Interviewer: The target is probable ribonuclease P protein subunit 3 from Schizosaccharomyces pombe.

Target sequence: MFIDLNVVWPTLGVKDLNLVKTVKTLERLGYTAIALNYQYDGKLQNVIKNPIVKELYPEQKIKIYSRITLTIESMPQNKVLSNVTKEFDILAIRPIGDRLLQQTCSDLEFDILSIDFTQRLPFYLKHTFMGLAVSRDIGIEISYSSGLRDVSNRRNLITNATSLVRATRGRGIIVTSETRTPLECRAGFDVINLATFWDLKQDQARKSVGESCRSVLLHAETRRDTYRSILNGCH

Starting minibinder: SNYDFLLEFFQSLSFKQLIFALDNLRTKEGQEKARKFLRNQIKKFDPGVSDEEAEELAKEAVEILKS

This is the structural model for those sequences.
Amino acid sequence: MFIDLNVVWPTLGVKDLNLVKTVKTLERLGYTAIALNYQYDGKLQNVIKNPIVKELYPEQKIKIYSRITLTIESMPQNKVLSNVTKEFDILAIRPIGDRLLQQTCSDLEFDILSIDFTQRLPFYLKHTFMGLAVSRDIGIEISYSSGLRDVSNRRNLITNATSLVRATRGRGIIVTSETRTPLECRAGFDVINLATFWDLKQDQARKSVGESCRSVLLHAETRRDTYRSILNGCH
Amino acid sequence: SNYDFLLEFFQSLSFKQLIFALDNLRTKEGQEKARKFLRNQIKKFDPGVSDEEAEELAKEAVEILKS
Repeated sequence: MFIDLNVVWPTLGVKDLNLVKTVKTLERLGYTAIALNYQYDGKLQNVIKNPIVKELYPEQKIKIYSRITLTIESMPQNKVLSNVTKEFDILAIRPIGDRLLQQTCSDLEFDILSIDFTQRLPFYLKHTFMGLAVSRDIGIEISYSSGLRDVSNRRNLITNATSLVRATRGRGIIVTSETRTPLECRAGFDVINLATFWDLKQDQARKSVGESCRSVLLHAETRRDTYRSILNGCH
Repeated sequence: SNYDFLLEFFQSLSFKQLIFALDNLRTKEGQEKARKFLRNQIKKFDPGVSDEEAEELAKEAVEILKS
């Protein structure tokens, strides 16, 4: 039973010609749950409207979660972050720069750490801060589809993924597709085999597409329940 | 349709096999190599496909991967 927590929510939404085919392909490949990922790089002022549709075709068996990924260039307050993203099931953060990465791992309330592995990292992945994220039950994402078509992206992905695996000792890693098309969808066992090339042990690679993804989903549910309890004054 | 067949075929390839085809399609020198590879893999995927059918499916596969 496989889980993919990063399937791209396309710019055209439900009008995108590949969306339904992509999700159907993942269902056929044995994925039981996915997260459709809305990538947002706008201002954190107002509640962000969730465009994601969770029931895309008749007799759908695959469970769909909504994910928002925020690219941040400065440290937001947790209260603001929780309020503006409250319509999404899963909150992923992509911090720009080393100092912000460190602060994000230690202080922000979120579920998935997202890093662009297609470029040389502008910072060193320190065991201390990766360990903080892991200890807080934050999933640390490695996405593979960018390495399929571009040799330079693939080289950077391999180098960066291997460094992350070493920095985390293979703990807390989730492997995601970041797929936009049916052609980029891979069976979970093929993803597990790919992950072992980044020095994940076999059991860690299996966890990265299953148990670790379920842990992120539980973390996200708990985080949202805590926020709702604060708003309702139920203490 | 041939698209649905080819989608299932692409899903039967390993990462290494898919990357081999994609990388060879990036150059003029590699395109014939990629097409021959895909044709051979199509015949393994569905042994009932004739040599002529496999060649036509391989050409279609190349066009899909290039898009």

Every structure and binding effect discussed here is a computational prediction, not a measurement.

Estimate whether the binder edits Q11Y and L22R together improve, impair or maintain binding.

Designer: They likely impair it severely. In helix 1, binder Q11 touches target L29 and hydrogen-bonds to the backbone of P182, while binder L22 in helix 2 grazes target L148 and R149. The mutant cannot be placed reliably, so contacts cannot single out either edit. The starting design remains the template, the best design so far.

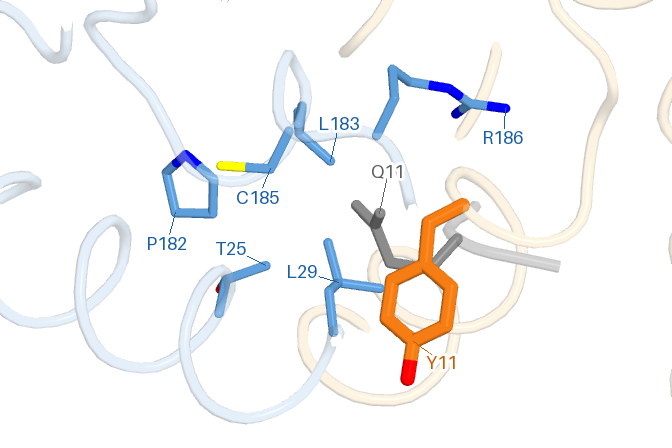
Q11Y is shown near target L29 and P182, with the old side chain gray, the new one orange and target residues blue. Here and below, any dashes link polar atoms that lie close in one sampled model; the text follows the consensus of the predictions, so the two can differ.

Interviewer: Can you tell me whether L7F with D23M damages the interface?

Designer: Yes, binding likely suffers badly. Binder L7 in helix 1 rests against target P182 and L183, and binder D23 in helix 2 forms a salt bridge with target R154. Methionine cannot keep that charge pair, which may contribute, but no dependable arrangement emerges for this double mutant.

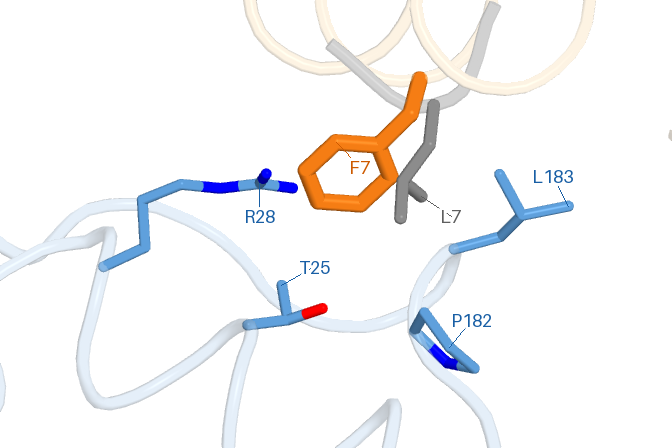
L7F is shown near target P182 and L183.

Interviewer: Is complex formation favoured or disfavoured by E8D with Q11H?

Designer: Favoured, in the prediction. Binder E8 in helix 1 has no steady partner, whereas D8 forms a salt bridge with target R28. Binder H11 keeps the glutamine's contacts and also reaches target T25. Either edit could be responsible, and both enter the template.

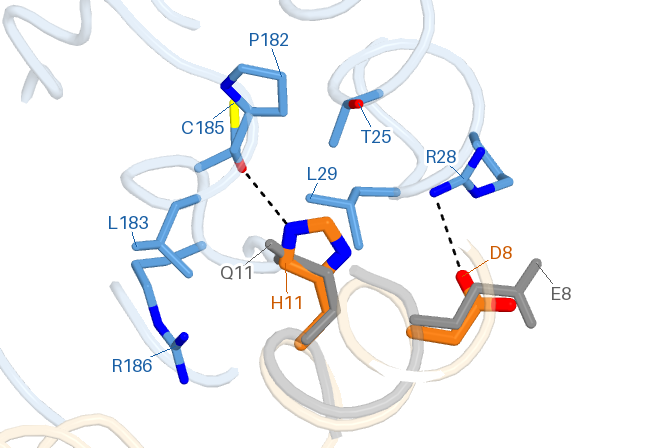
Q11H and E8D are shown near target T25, R28, L29 and P182.

Interviewer: Would D23Y likely compromise the binder's hold?

Designer: Yes, probably by a wide margin. The mutant has no trustworthy bound structure. Tyrosine is bulky and neutral, so losing the salt bridge to target R154 is a plausible cause.

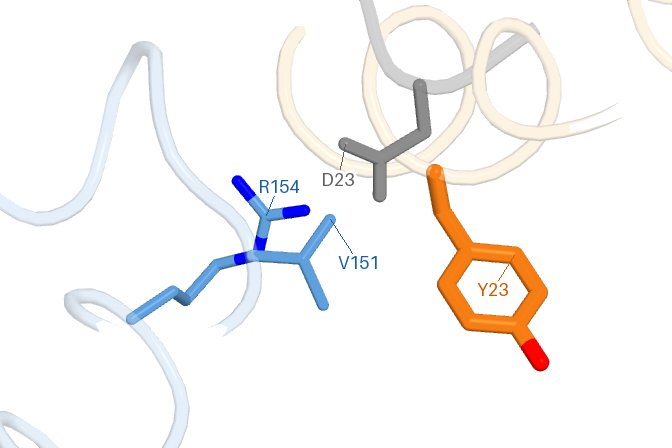
D23Y is shown beside target V151 and R154.

Interviewer: Which better describes the mutant with Y3I and L18E: stronger than the template, or weaker?

Designer: A far weaker predicted binder. Binder Y3 in helix 1 only brushes target P182, as binder L18 in helix 2 does target L148 and R186. A charge in partly buried surroundings may be costly, but without a reliable placement the cause stays open.

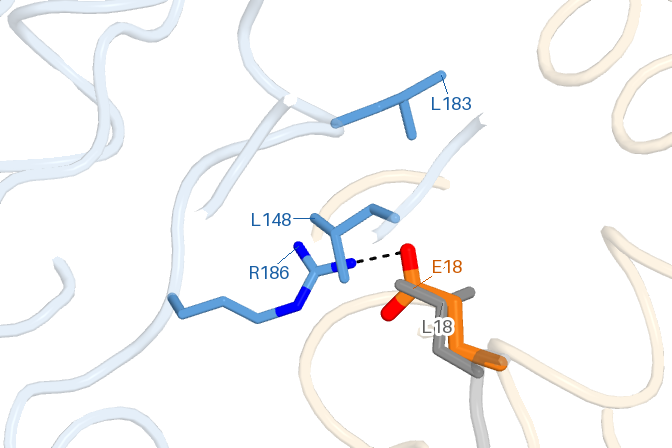
L18E is shown near target L148, L183 and R186.

Interviewer: Is binding preserved, improved or reduced following H11L with K36E?

Designer: Likely preserved. Binder L11 touches target T25 and C185, giving up L29 and the hydrogen bond to P182. Binder position 36, in helix 3, has no steady contact either way. New contacts from binder Y3 and L7 to target K21 may compensate. The template stays.

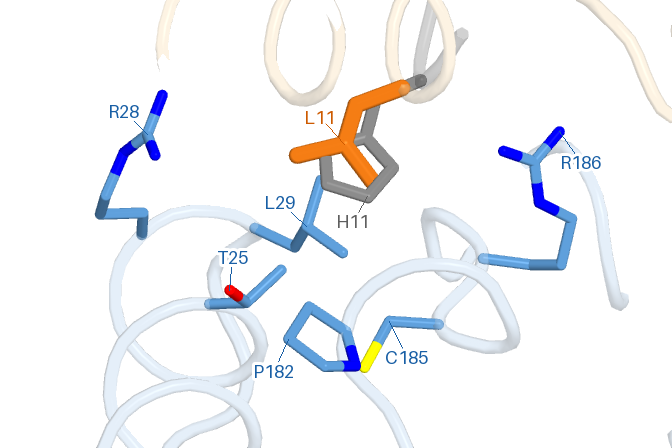
H11L is shown near target T25, L29, P182 and C185.

Interviewer: What is your estimate for D8E with H11N: improved, impaired or maintained binding?

Designer: Likely much improved. Binder E8 lies against target R28 without the salt bridge. Binder N11 retains the contacts with target L29 and P182, and adds hydrogen bonds to R28 and the backbone of C185. Its short amide can both donate and accept hydrogen bonds, which seems to suit this spot. Both edits are carried forward.

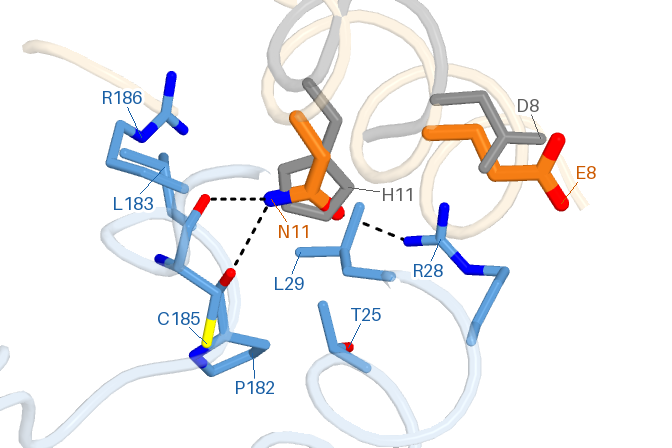
H11N and D8E are shown near target R28, L29, P182 and C185.

Interviewer: Does I19A damage the interface?

Designer: No, it likely benefits binding. Binder I19 in helix 2 leans on target R154, while alanine only skims R154 and L148. However, binder F15 now reaches target G147, and binder L18 settles against target L148. The smaller side chain may let its neighbours sit closer. A19 joins the template.

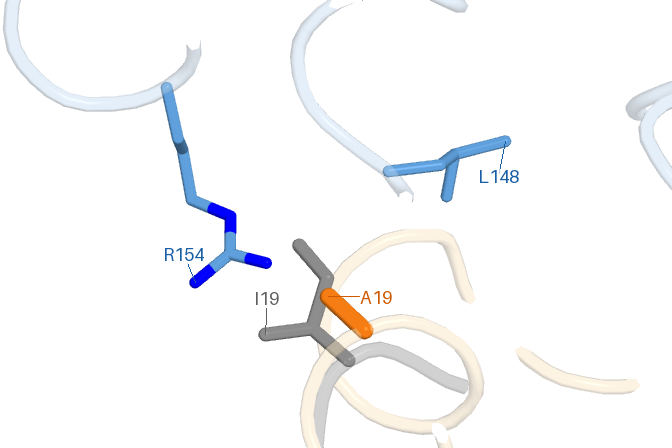
I19A is shown beside target L148 and R154.

Interviewer: Does D23W favour or disfavour complex formation?

Designer: It is predicted to disfavour it. Tryptophan trades the salt bridge with target R154 for contact with target V151, and contacts with target K21 and F197 vanish elsewhere. The added nonpolar surface apparently cannot repay those losses.

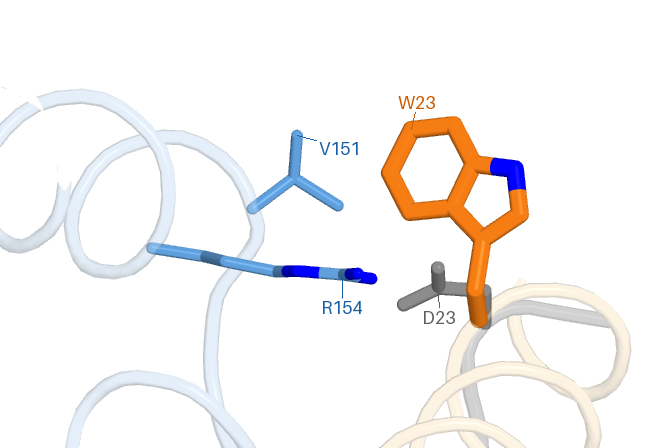
D23W is shown beside target V151 and R154.

Interviewer: Would E8Y loosen the hold on the target?

Designer: Unlikely; the hold probably stays about the same. Tyrosine lies along target R28 as glutamate does, suggesting that a negative charge is dispensable here. The template keeps E8.

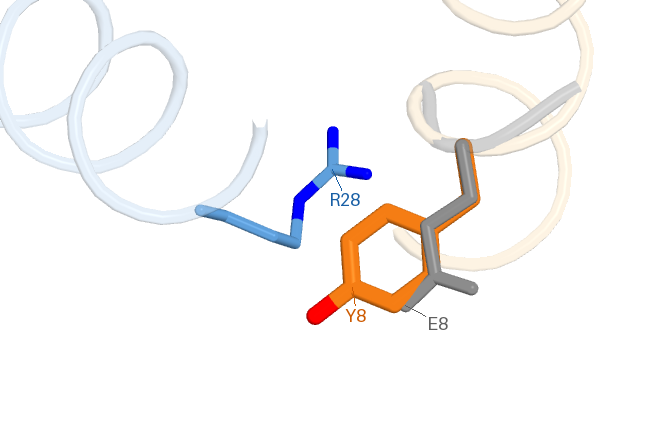
E8Y is shown beside target R28.

Interviewer: Is the N11L mutant a stronger binder than the template, or a weaker one?

Designer: A much weaker one, as modelled. Leucine touches target T25 but loses L29 and the hydrogen bonds to R28, P182 and C185. Leucine is tolerated in place of histidine in the earlier double mutant, perhaps because histidine has less hydrogen bonding to lose.

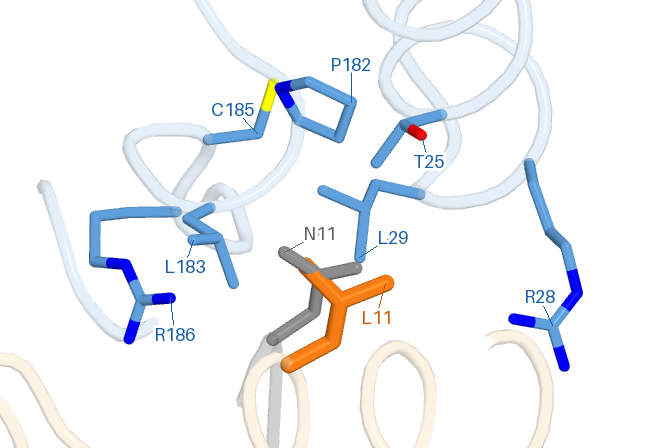
N11L is shown near target T25, R28, L29, P182 and C185.

Interviewer: Following D23E, is binding preserved, improved or reduced?

Designer: Preserved, by prediction. Glutamate keeps the salt bridge to target R154 and also touches V151, though contacts with target K21 and F197 drop away. Set beside the neutral replacements, this suggests that charge matters more than length. D23 stays.

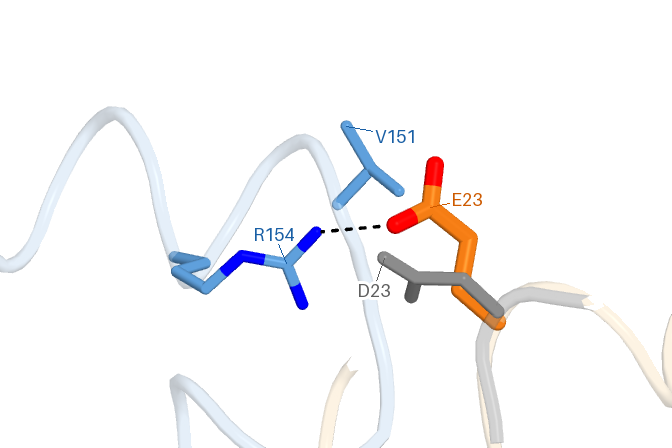
D23E is shown beside target V151 and R154.

Interviewer: Estimate whether K16F improves, impairs or maintains binding.

Designer: It likely improves it. Binder K16 in helix 2 touches target F197, while phenylalanine meets both F197 and L194. An aromatic ring plausibly suits that hydrophobic patch better than a charged chain. Although binder Y3 and L7 leave target K21, F16 enters the template.

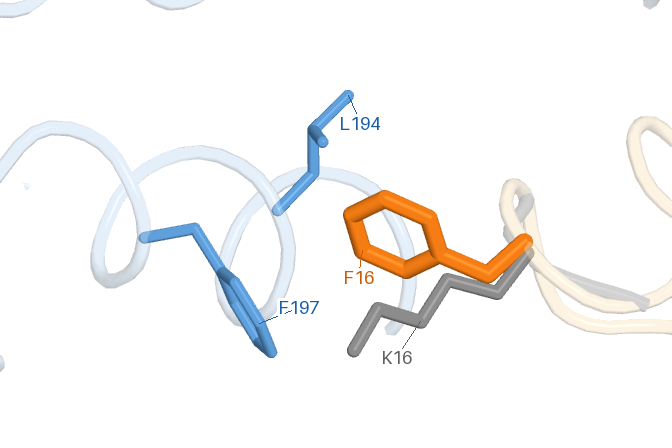
K16F is shown beside target L194 and F197.

Interviewer: Would you be able to tell me whether E8L damages the interface?

Designer: Yes, binding likely suffers, though only slightly. Leucine still contacts target R28, and binder D4 even gains a salt bridge with target K21. The contacts do not explain the small decline.

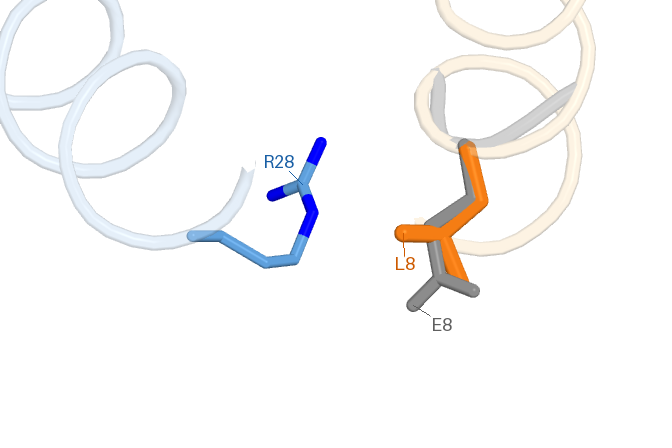
E8L is shown beside target R28.

Interviewer: Is complex formation favoured or disfavoured by F16M?

Designer: Neither; predicted formation is essentially unaffected. Methionine loses target L194 and only grazes F197 and R154. Meanwhile, binder Y3, D4 and L7 engage target K21, which may offset the loss. The template keeps F16.

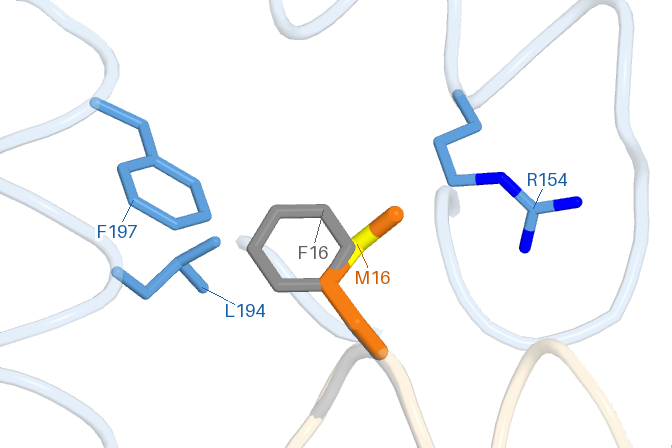
F16M is shown near target R154, L194 and F197.

Interviewer: Would L7F with E8S compromise the hold?

Designer: Yes, it likely would. Binder F7 keeps leucine's partners, target P182 and L183, but the short S8 scarcely reaches target R28. Binder L22 also loses target L148 and R149. Extra bulk at 7 or reduced reach at 8 could be responsible; this mutant cannot separate them.

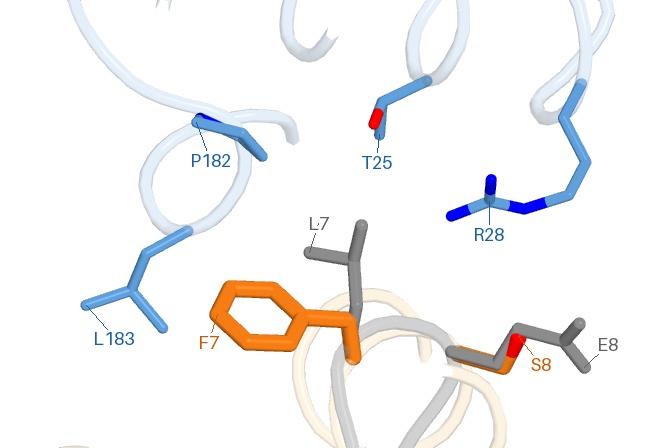
L7F and E8S are shown near target R28, P182 and L183.

Interviewer: Which describes the N11H mutant: stronger than the template, or weaker?

Designer: Weaker, in the prediction. Histidine keeps target L29 and the bond to P182, but lacks the hydrogen bonds to R28 and C185. This single edit supports asparagine as a contributor to the earlier gain from D8E with H11N.

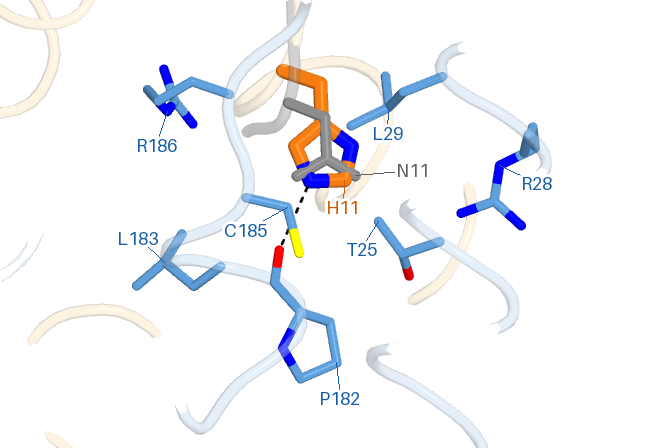
N11H is shown near target R28, L29, P182 and C185.

Interviewer: Is binding preserved, improved or reduced when E8D accompanies N11H?

Designer: Likely reduced. Binder D8 regains its salt bridge with target R28, but binder H11 again lacks asparagine's extra hydrogen bonds. The charge pair apparently cannot replace them.

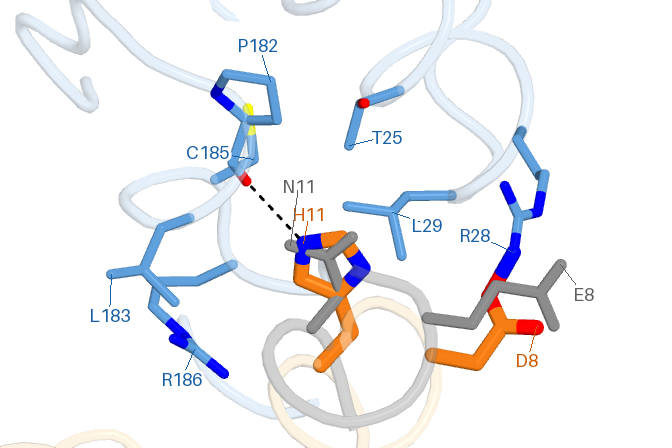
N11H and E8D are shown near target R28, L29, P182 and C185.

Interviewer: Would you estimate that K36E alone improves, impairs or maintains binding?

Designer: It likely maintains it. Neither side chain at this helix 3 position steadily touches the target, which probably explains why reversing the charge matters little despite some shifted contacts elsewhere. K36 stays.

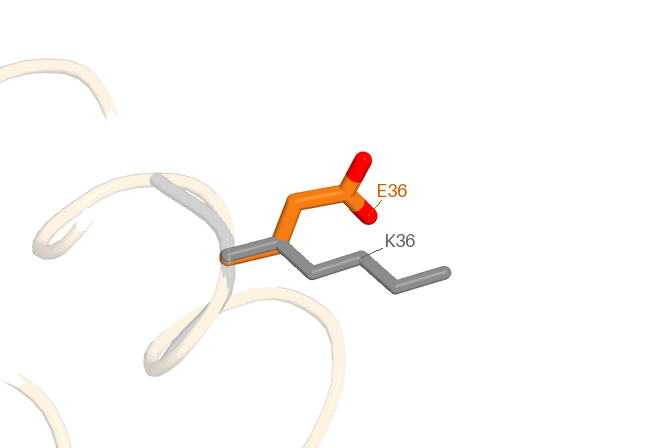
K36E is shown with no target residue close enough to be drawn.

Interviewer: Which design comes out best overall?

Designer: The current template, which carries Q11N, K16F and I19A, with position 8 back at glutamate. It is predicted to bind far better than the start, and its interface is modelled with confidence.

Final sequence: SNYDFLLEFFNSLSFFQLAFALDNLRTKEGQEKARKFLRNQIKKFDPGVSDEEAEELAKEAVEILKS

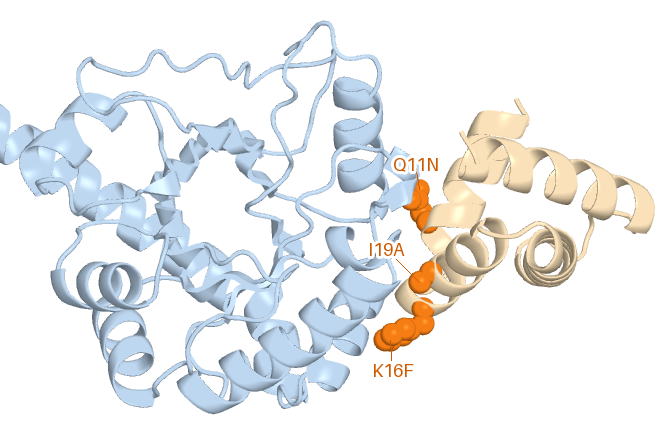
The whole final complex is shown with the target pale blue, the binder pale orange and side chains that differ from the start as orange spheres.

Interviewer: What does this target want from a binder?

Designer: The predictions favour asparagine at binder position 11, hydrogen-bonding to target R28 and the backbone of P182 and C185, and an acidic residue at 23, facing target R154. At binder 16 they favour a hydrophobic side chain near target F197, with phenylalanine and methionine about equal. Small alanine beats isoleucine at 19, and glutamate or tyrosine serves at 8, against target R28.

Binder L7, F10 and L65 cover target L183, while binder F15, L18 and L22 gather around target L148. Backbone hydrogen bonds link binder F10 and L13 to target R186, and binder F15 to target D190. None of these binder positions is edited alone, so their importance is inferred from the modelled structure.

The predictions argue against replacing binder N11 with leucine or histidine, and against bulky neutral residues at 23. Q11Y with L22R, Y3I with L18E, and both pairs containing L7F also fare poorly, though the blame within each pair remains uncertain.